Interviewer: The target is the putative Se/S carrier protein-like domain-containing protein from Clostridiaceae: MSQQGFYVVVFDSTHHAISAEKQLKKEKIAFNVIPTPREITASCGLSIKFNAEVLGTVQKVVEQENIAVKGVYIIEKLHDRKRVTQVS

The starting antibody Fv, numbered sequentially along each chain, is: VH: QVQLVQSGAEVKKPGASVKVSCRASGYTVTDYLFSWVRQAPGQGLEWMGWILPDIDEEDYSQKLQGRVTMTTDTSTNTVYMELRTLQSDDTAVYYCARQGSDGGHYSFYNPMAVWGQGTTVTVSS VL: DVVMTQSPLSLPVTLGQPASISCRSSQSFSHPNLLLLLNWFQQGPGQSPRRLIYKLSDRASGVPDRFSGSGSGTDFTLKISRVEAEDVGVYYCMQNLQRRFTFGGGTKVEIK

Modelled complex:
């Protein structure tokens, strides 16, 4: 049983998130465009949610495309709250 | 075809609360963002808020902050909107709406693709 | 919150003629990517709203190609190239540029 968590890449701005989504569509991997979770307290905007198996692909794409990233986080559900850990 | 079926009309007195349900079929409600939108008689559409259960996030209009709560019940595959401390100007048709799917993925900028039939809430003294 | 202002409030049209509806935002969509966060909805008499256009110019499923959306900055336009009887209703723009969505006030299209 895997933990109840997911990865989120957070961007400096909404238009950067949209640029990343356009590039990630080409990779045929599973992801969703979400509102940036409140727990991260980043600027208002969009983020990309994905699972661990595609972390390497996501990181490669944002590096290769020079997309400004605020960070990559793992979000885990614990009982009555969420735990946020920055992993890059 | 995806459908959203809402609960029936309600008549309430000022100060009461109302909880409107929105039941989905064909998919799990936790996979999508749901918005609630209301329309007072003869007026335009007013966005109330959204809930995205997948990431345990929601947001409400500034006007309604503190009076509205949106929740889900996975056992009945239903989304709820509760509006408290009702006043006469809360008389409206209340709609739920689900975000669209984009090639097997949902996206925040694919909003309100599927709409419920509406629930009339009348608040009268 | 972002304010969306529509004009005109009422638009009487002749069947078969073009129609144009304007929507103005209080906040600029300052990057081309942000234009994907502007949407249009249609509500026929006595009906639930339905999505007409999303991502500025993408037509929703089943929406005929006589409907088109465009714009930039703060100014957006919905065009109907040839109005048909079933196009009667109220049209709303909607932004999701911010976490809190807002609708325009609506434009009522009716046949004169």
């Amino acid at each position: 049983m895997s933990q109840q968590g997911f990865y989120v890449v957070v961007f400096d701005s909404t238009h950067h998130a949209i640029s990343a989504e356009k590039q990630l569509k080409k990779e045929k991997i599973a992801f969703n465009v979400i509102p940036t979770p409140r727990e991260i307290t980043a600027s208002c905007g969009l983020s990309i949610k994905f699972n661990a198996e595609v972390l390497g692909t996501v990181q490669k794409v944002v590096e290769q495309e020079n997309i400004a990233v605020k960070g990559v986080y793992i979000i885990e559900k614990l009982h009555d709250r969420k735990r946020v850990t920055q992993v890059s | 075809q995806v459908q959203l079926v809402q609960s029936g009309a309600e008549v309430k007195k000022p100060g009461a609360s109302v909880k409107v349900s929105c039941r989905a079929s064909g998919y799990t409600v936790t996979d999508y963002l749901f918005s609630w939108v209301r329309q007072a008689p003869g007026q335009g559409l007013e966005w109330m808020g959204w809930i995205l259960p997948d990431i345990d996030e929601e947001d409400y209009s500034q006007k309604l902050q503190g009076r509205v709560t949106m929740t889900t019940d996975t056992s009945t595959n239903t989304v709820y909107m509760e509006l408290r401390t009702l006043q006469s100007d809360d008389t409206a048709v209340y709609y739920c709406a689900r975000q669209g799917s984009d090639g097997g993925h949902y996206s925040f900028y694919n909003p309100m693709a599927v709409w419920g039939q509406g629930t009339t809430v009348t608040v009268s003294s | 919150d972002v304010v969306m202002t529509q004009s005109p409030l009422s638009l009487p049209v002749t069947l078969g003629q073009p129609a144009s509806i304007s929507c103005r935002s209080s906040q600029s969509f300052s990057h081309p990517n942000l234009l994907l966060l502007l949407n249009w909805f249609q509500q026929g008499p006595g009906q639930s709203p339905r999505r007409l256009i999303y991502k500025l110019s993408d037509r929703a499923s089943g929406v005929p190609d006589r409907f088109s959306g465009s714009g930039s900055g703060t100014d957006f336009t919905l065009k109907i190239s040839r109005v048909e009887a079933e196009d009667v209703g109220v049209y709303y723009c909607m932004q999701n540029l911010q976490r809190r969505f807002t609708f325009g006030g609506g434009t009522k299209v009716e046949i004169k």

Designer: All structures and binding changes here are computed predictions, not measurements.

Interviewer: What does valine in place of heavy-chain Ile55 do?

Designer: It is predicted to be tolerated, and the starting design remains the baseline. Valine keeps isoleucine's contacts with target Phe6, Ile34 and Lys49 and the backbone hydrogen bond to Lys82, so the extra carbon seems dispensable.

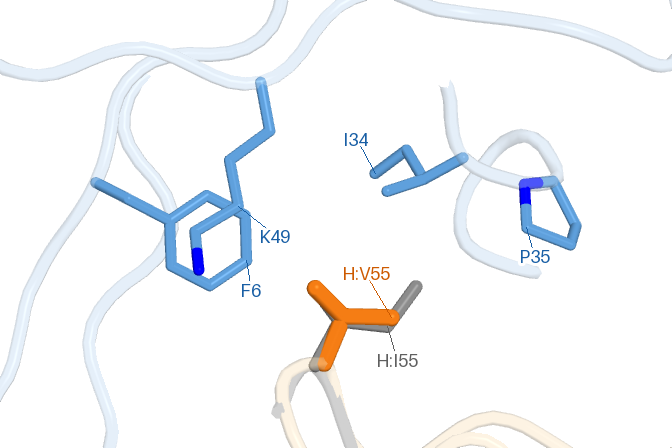
Valine in place of heavy-chain Ile55 near target Phe6, Ile34 and Lys49, with the old side chain gray, the new orange and the target blue. In every panel, a dashed line is a polar contact in that particular model; the text follows the consensus of the predictions, so the two can differ.

Interviewer: And glutamine in place of heavy-chain Tyr109, in CDR-H3?

Designer: That variant ranks higher and becomes the baseline. Glutamine still touches target Ile18 and hydrogen-bonds to Glu21, but gives up tyrosine's packing against Glu21 and Val33. Perhaps a flexible side chain fits beside this helix more easily than a ring.

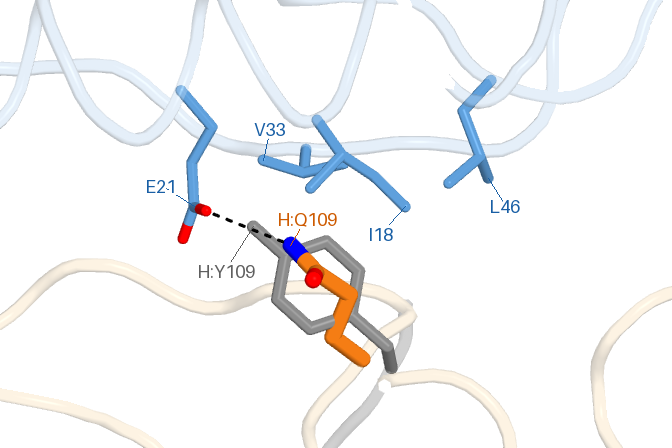
Glutamine in place of heavy-chain Tyr109, near target Ile18, Glu21 and Val33.

Interviewer: What about tryptophan in place of heavy-chain Tyr106?

Designer: It is predicted to diminish binding. Contacts with target Asn32 and Ile34 persist, but the backbone hydrogen bond to Val33 disappears. The larger ring may push the loop out of line with that strand.

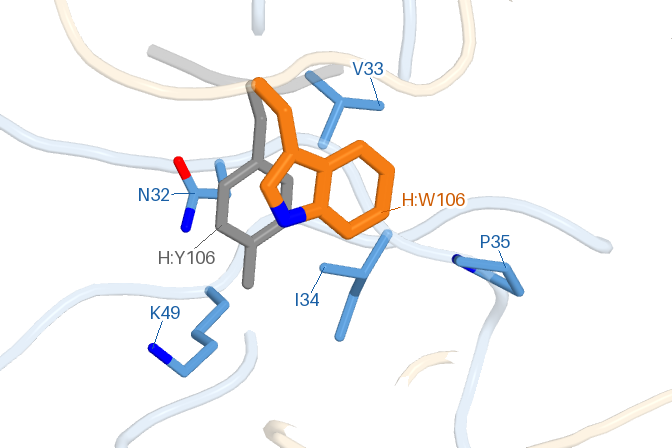
Tryptophan in place of heavy-chain Tyr106, near target Asn32, Val33 and Ile34.

Interviewer: Threonine in place of light-chain Leu36, in CDR-L1?

Designer: It ranks far lower. Leucine only grazes target Ile18 and Lys22, and threonine makes no lasting contact. Yet the antibody shifts, and heavy-chain Asp102 loses its salt bridge to target Lys25. Leucine may support the loops from within.

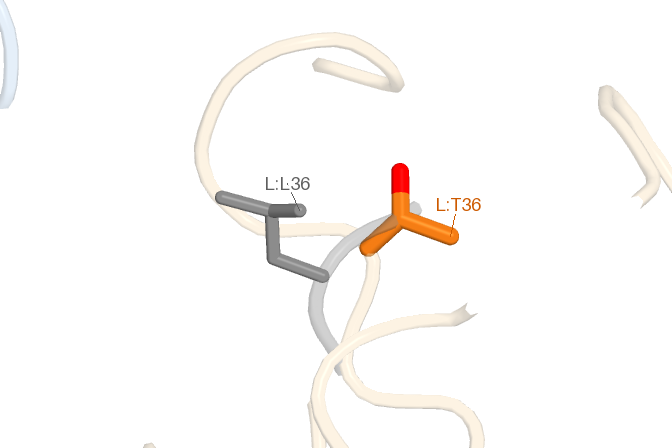
Threonine in place of light-chain Leu36, with the old binder laid onto the new pose.

Interviewer: Tryptophan in place of heavy-chain Asp54, with tyrosine in place of heavy-chain Ser107?

Designer: The pair is predicted to be very damaging. Tryptophan lies against target Asn32, Ile34 and Lys49, without aspartate's salt bridge to Lys49. Tyrosine extends serine's contact with target Val33 to Glu21 and Lys25. Crowding is plausible, but neither replacement is isolated.

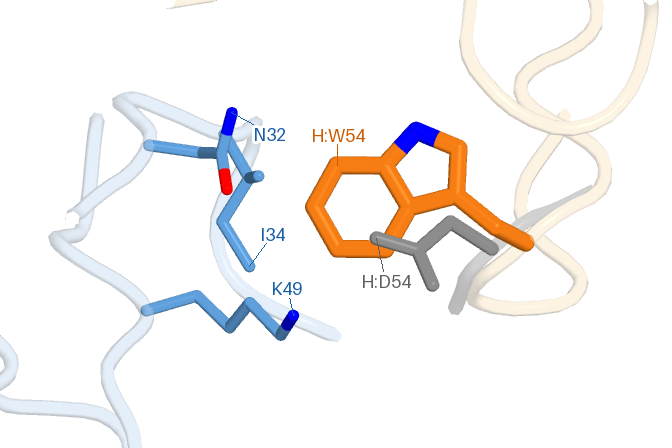
Tryptophan in place of heavy-chain Asp54, near target Asn32, Ile34 and Lys49.

Interviewer: How does proline in place of heavy-chain Ile55 fare?

Designer: It ranks lower. Proline still meets target Phe6 and Ile34 but no longer Lys49, and neighboring contacts rearrange. Its constrained backbone may distort CDR-H2.

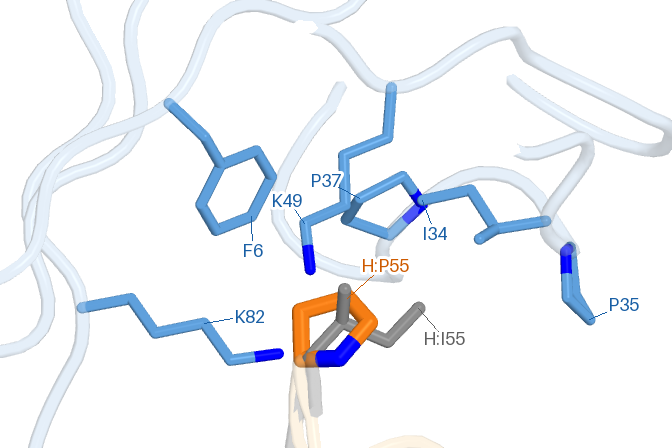
Proline in place of heavy-chain Ile55, near target Phe6, Ile34 and Lys49.

Interviewer: Arginine in place of heavy-chain Gln109?

Designer: The ranking is about the same, so glutamine stays. Contact with target Ile18 remains, and the hydrogen bond to Glu21 becomes a salt bridge. The cost of drawing charges out of water may offset their attraction.

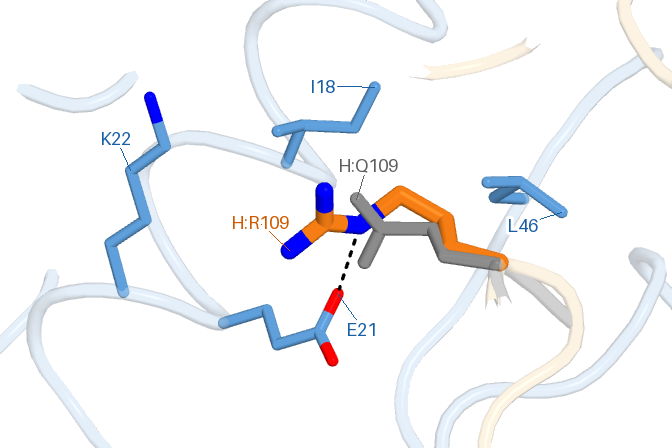
Arginine in place of heavy-chain Gln109, near target Ile18 and Glu21.

Interviewer: Histidine in place of heavy-chain Glu57, with isoleucine in place of light-chain Asn33?

Designer: Together they are predicted to diminish binding sharply. Histidine loses glutamate's salt bridges to target Arg38 and Lys82. Isoleucine rests against the target helix but cannot make asparagine's hydrogen bonds to Ser19, Lys22 and the His15 backbone. Either loss could matter.

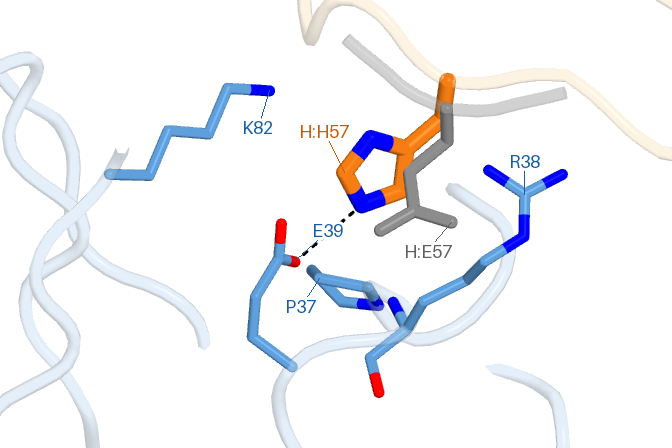
Histidine in place of heavy-chain Glu57, near target Arg38, Glu39 and Lys82.

Interviewer: Tyrosine in place of heavy-chain Gln109, with glutamate in place of light-chain Leu34?

Designer: This variant ranks lower. Tyrosine recovers its original contacts, while glutamate keeps leucine's contact with target Thr14 but loses His15. Tyrosine already ranks below glutamine, so glutamate's share is unclear.

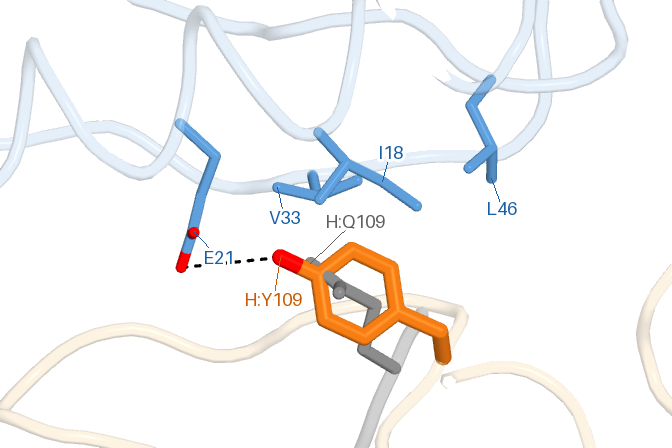
Tyrosine in place of heavy-chain Gln109, near target Ile18, Glu21 and Val33.

Interviewer: Threonine in place of heavy-chain Ile55, with leucine in place of heavy-chain Tyr106?

Designer: The pair is predicted to be tolerated, leaving the baseline unchanged. Both positions let go of target Ile34, and threonine also loses Lys49. Packing against target Phe6 and Asn32 survives, as do both residues' backbone hydrogen bonds, which may be enough.

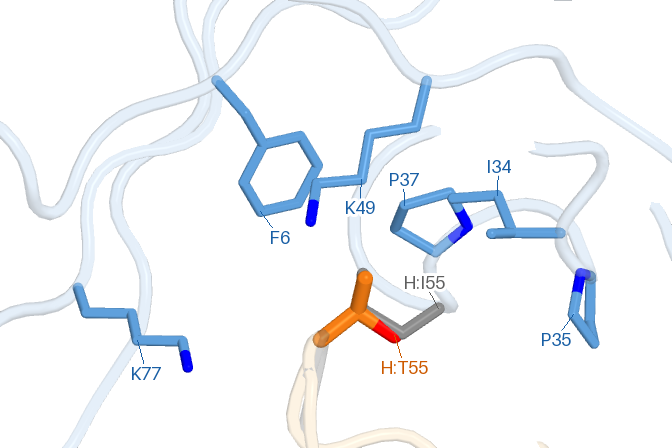
Threonine in place of heavy-chain Ile55, near target Phe6, Ile34 and Lys49.

Interviewer: And glutamine in place of heavy-chain Ile55, with aspartate in place of heavy-chain Tyr106?

Designer: That combination ranks far lower. Glutamine loses target Lys49, while aspartate loses Asn32 and Ile34, keeping only the backbone bond to Val33. Heavy-chain Phe108 loses its own bond to that valine. A charge may sit poorly on this partly nonpolar strand, though either replacement could be responsible.

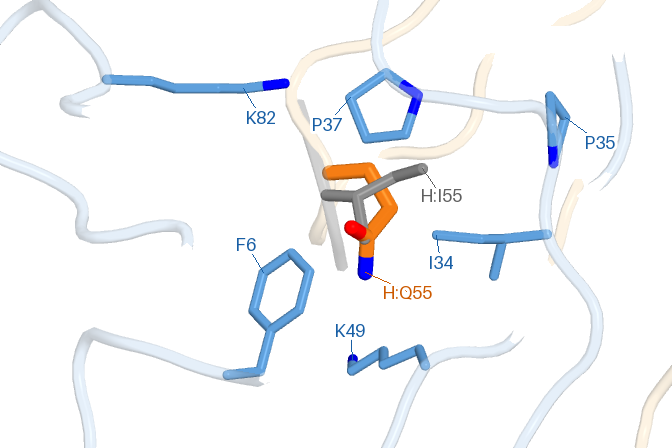
Glutamine in place of heavy-chain Ile55, near target Phe6, Ile34 and Lys49.

Interviewer: Tyrosine in place of heavy-chain Gln109, with phenylalanine in place of light-chain Leu37?

Designer: A large drop in binding is predicted. Leucine touches target Ile18, and phenylalanine adds Thr14 and Leu46. Tyrosine keeps the hydrogen bond to target Glu21 but loses Ile18, and light-chain Asn33 loses its bond to target Ser19. The rings may compete for space.

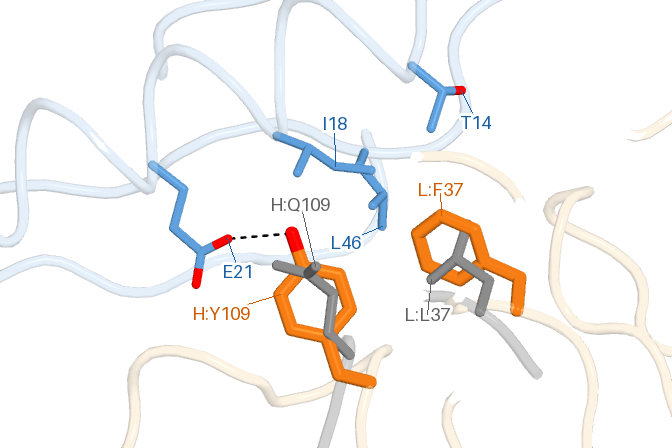
Phenylalanine in place of light-chain Leu37 and tyrosine in place of heavy-chain Gln109, near target Thr14, Ile18, Glu21 and Leu46.

Interviewer: Arginine in place of light-chain Asn33?

Designer: It is predicted to be damaging. Arginine keeps the hydrogen bond to target Ser19 but loses those to Lys22 and the His15 backbone. Short, neutral asparagine seems better matched to these partners.

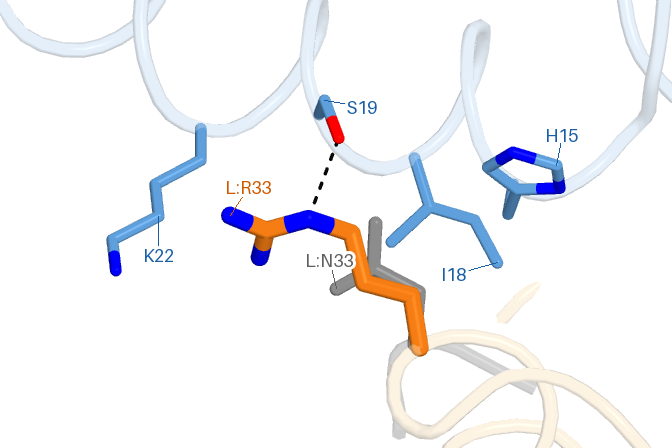
Arginine in place of light-chain Asn33, near target His15, Ser19 and Lys22.

Interviewer: What about leucine in place of heavy-chain Tyr106 alone?

Designer: It ranks about level, so tyrosine stays. Leucine loses target Ile34 but retains the Asn32 contacts and its backbone bond to Val33, although heavy-chain Phe108 loses its own. The aromatic ring appears unnecessary.

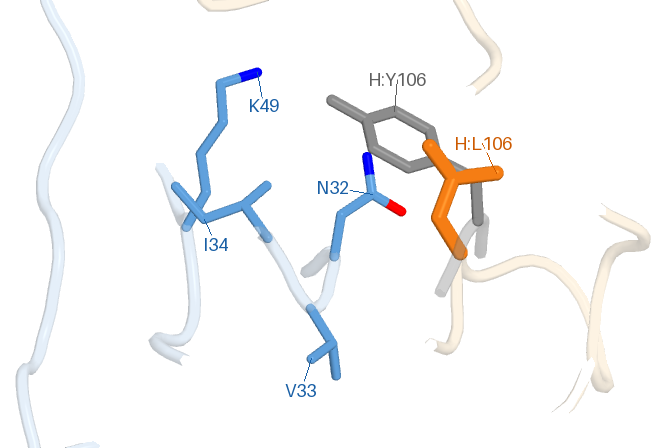
Leucine in place of heavy-chain Tyr106, near target Asn32, Val33 and Ile34.

Interviewer: Glutamine in place of heavy-chain Glu57, with leucine in place of heavy-chain Gln109?

Designer: This variant is predicted to boost binding and becomes the baseline. Glutamine gives up salt bridges to target Arg38 and Lys82, but hydrogen-bonds to Glu39, where glutamate faced a like charge. Heavy-chain Asp56 now forms a salt bridge with target Lys82. Leucine keeps the contact with target Ile18 without bonding to Glu21. Less repulsion or a better nonpolar match could contribute, but the effects cannot be separated.

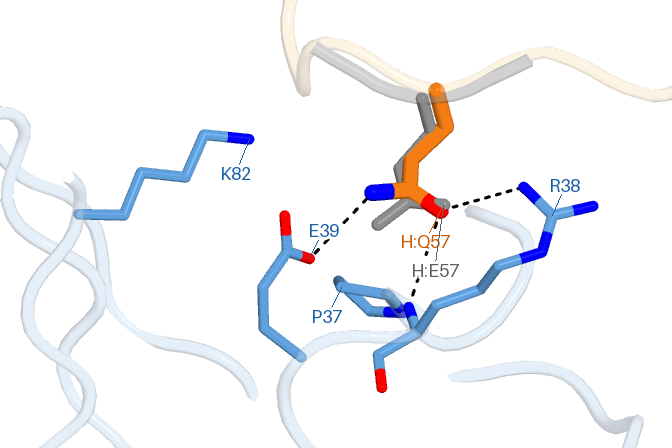
Glutamine in place of heavy-chain Glu57, near target Arg38, Glu39 and Lys82.

Interviewer: Arginine in place of heavy-chain Asp54?

Designer: It is predicted to be tolerated, and the baseline stands. The salt bridge to target Lys49 goes, and arginine merely brushes Phe6 and Lys49. That bridge may be dispensable, or new CDR-H3 hydrogen bonds to target Phe31 and Glu21 may compensate.

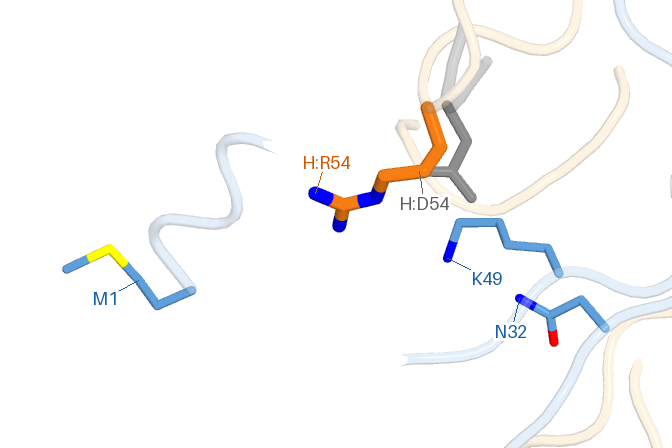
Arginine in place of heavy-chain Asp54, near target Asn32 and Lys49.

Interviewer: Glycine in place of heavy-chain Asp56, with lysine in place of heavy-chain Ser107?

Designer: The variant ranks far lower. Glycine forfeits the salt bridge to target Lys82. Lysine meets target Asn32 instead of Val33, and heavy-chain Tyr106 loses its hold on that asparagine. Either replacement may unsettle its loop.

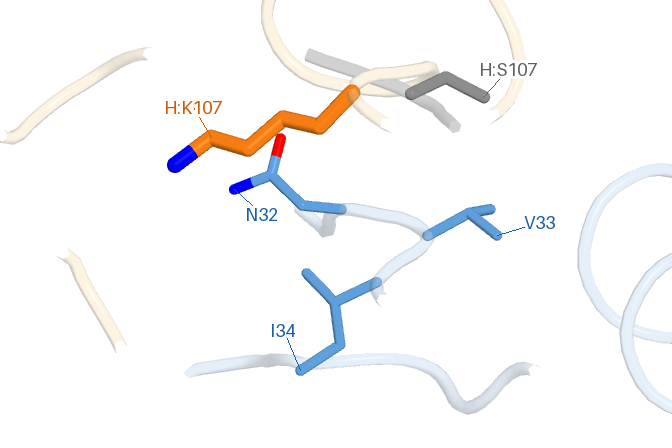
Lysine in place of heavy-chain Ser107, near target Asn32, Val33 and Ile34.

Interviewer: Which design ranks highest overall?

Designer: The one with glutamine in place of heavy-chain Glu57 and leucine in place of the original heavy-chain Tyr109. It ranks far higher than the start, with a confidently predicted interface: VH: QVQLVQSGAEVKKPGASVKVSCRASGYTVTDYLFSWVRQAPGQGLEWMGWILPDIDQEDYSQKLQGRVTMTTDTSTNTVYMELRTLQSDDTAVYYCARQGSDGGHYSFLNPMAVWGQGTTVTVSS VL: DVVMTQSPLSLPVTLGQPASISCRSSQSFSHPNLLLLLNWFQQGPGQSPRRLIYKLSDRASGVPDRFSGSGSGTDFTLKISRVEAEDVGVYYCMQNLQRRFTFGGGTKVEIK

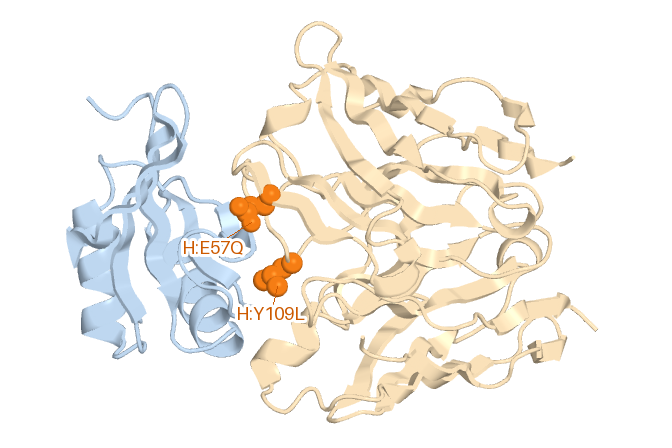
The final complex, with the target pale blue, the binder pale orange and the changed side chains as orange spheres.

Interviewer: What does this target want from a binder?

Designer: The predictions favor CDR-H3 pairing with the target strand around Val33, through heavy-chain Phe108 and tyrosine or leucine at 106. Beside target Ile18, they favor a nonaromatic residue at heavy-chain 109, with light-chain Asn33 hydrogen-bonding to the helix and light-chain Leu36 retained. In CDR-H2, they favor a compact branched residue at 55 against target Phe6, and the best design has neutral Gln57 facing target Glu39 and Asp56 facing target Lys82.

They disfavor proline at heavy-chain 55, tryptophan at heavy-chain 106 and arginine at light-chain 33. Enlarging heavy-chain Ser107 or light-chain Leu37 also looks risky, though that evidence comes only from paired replacements.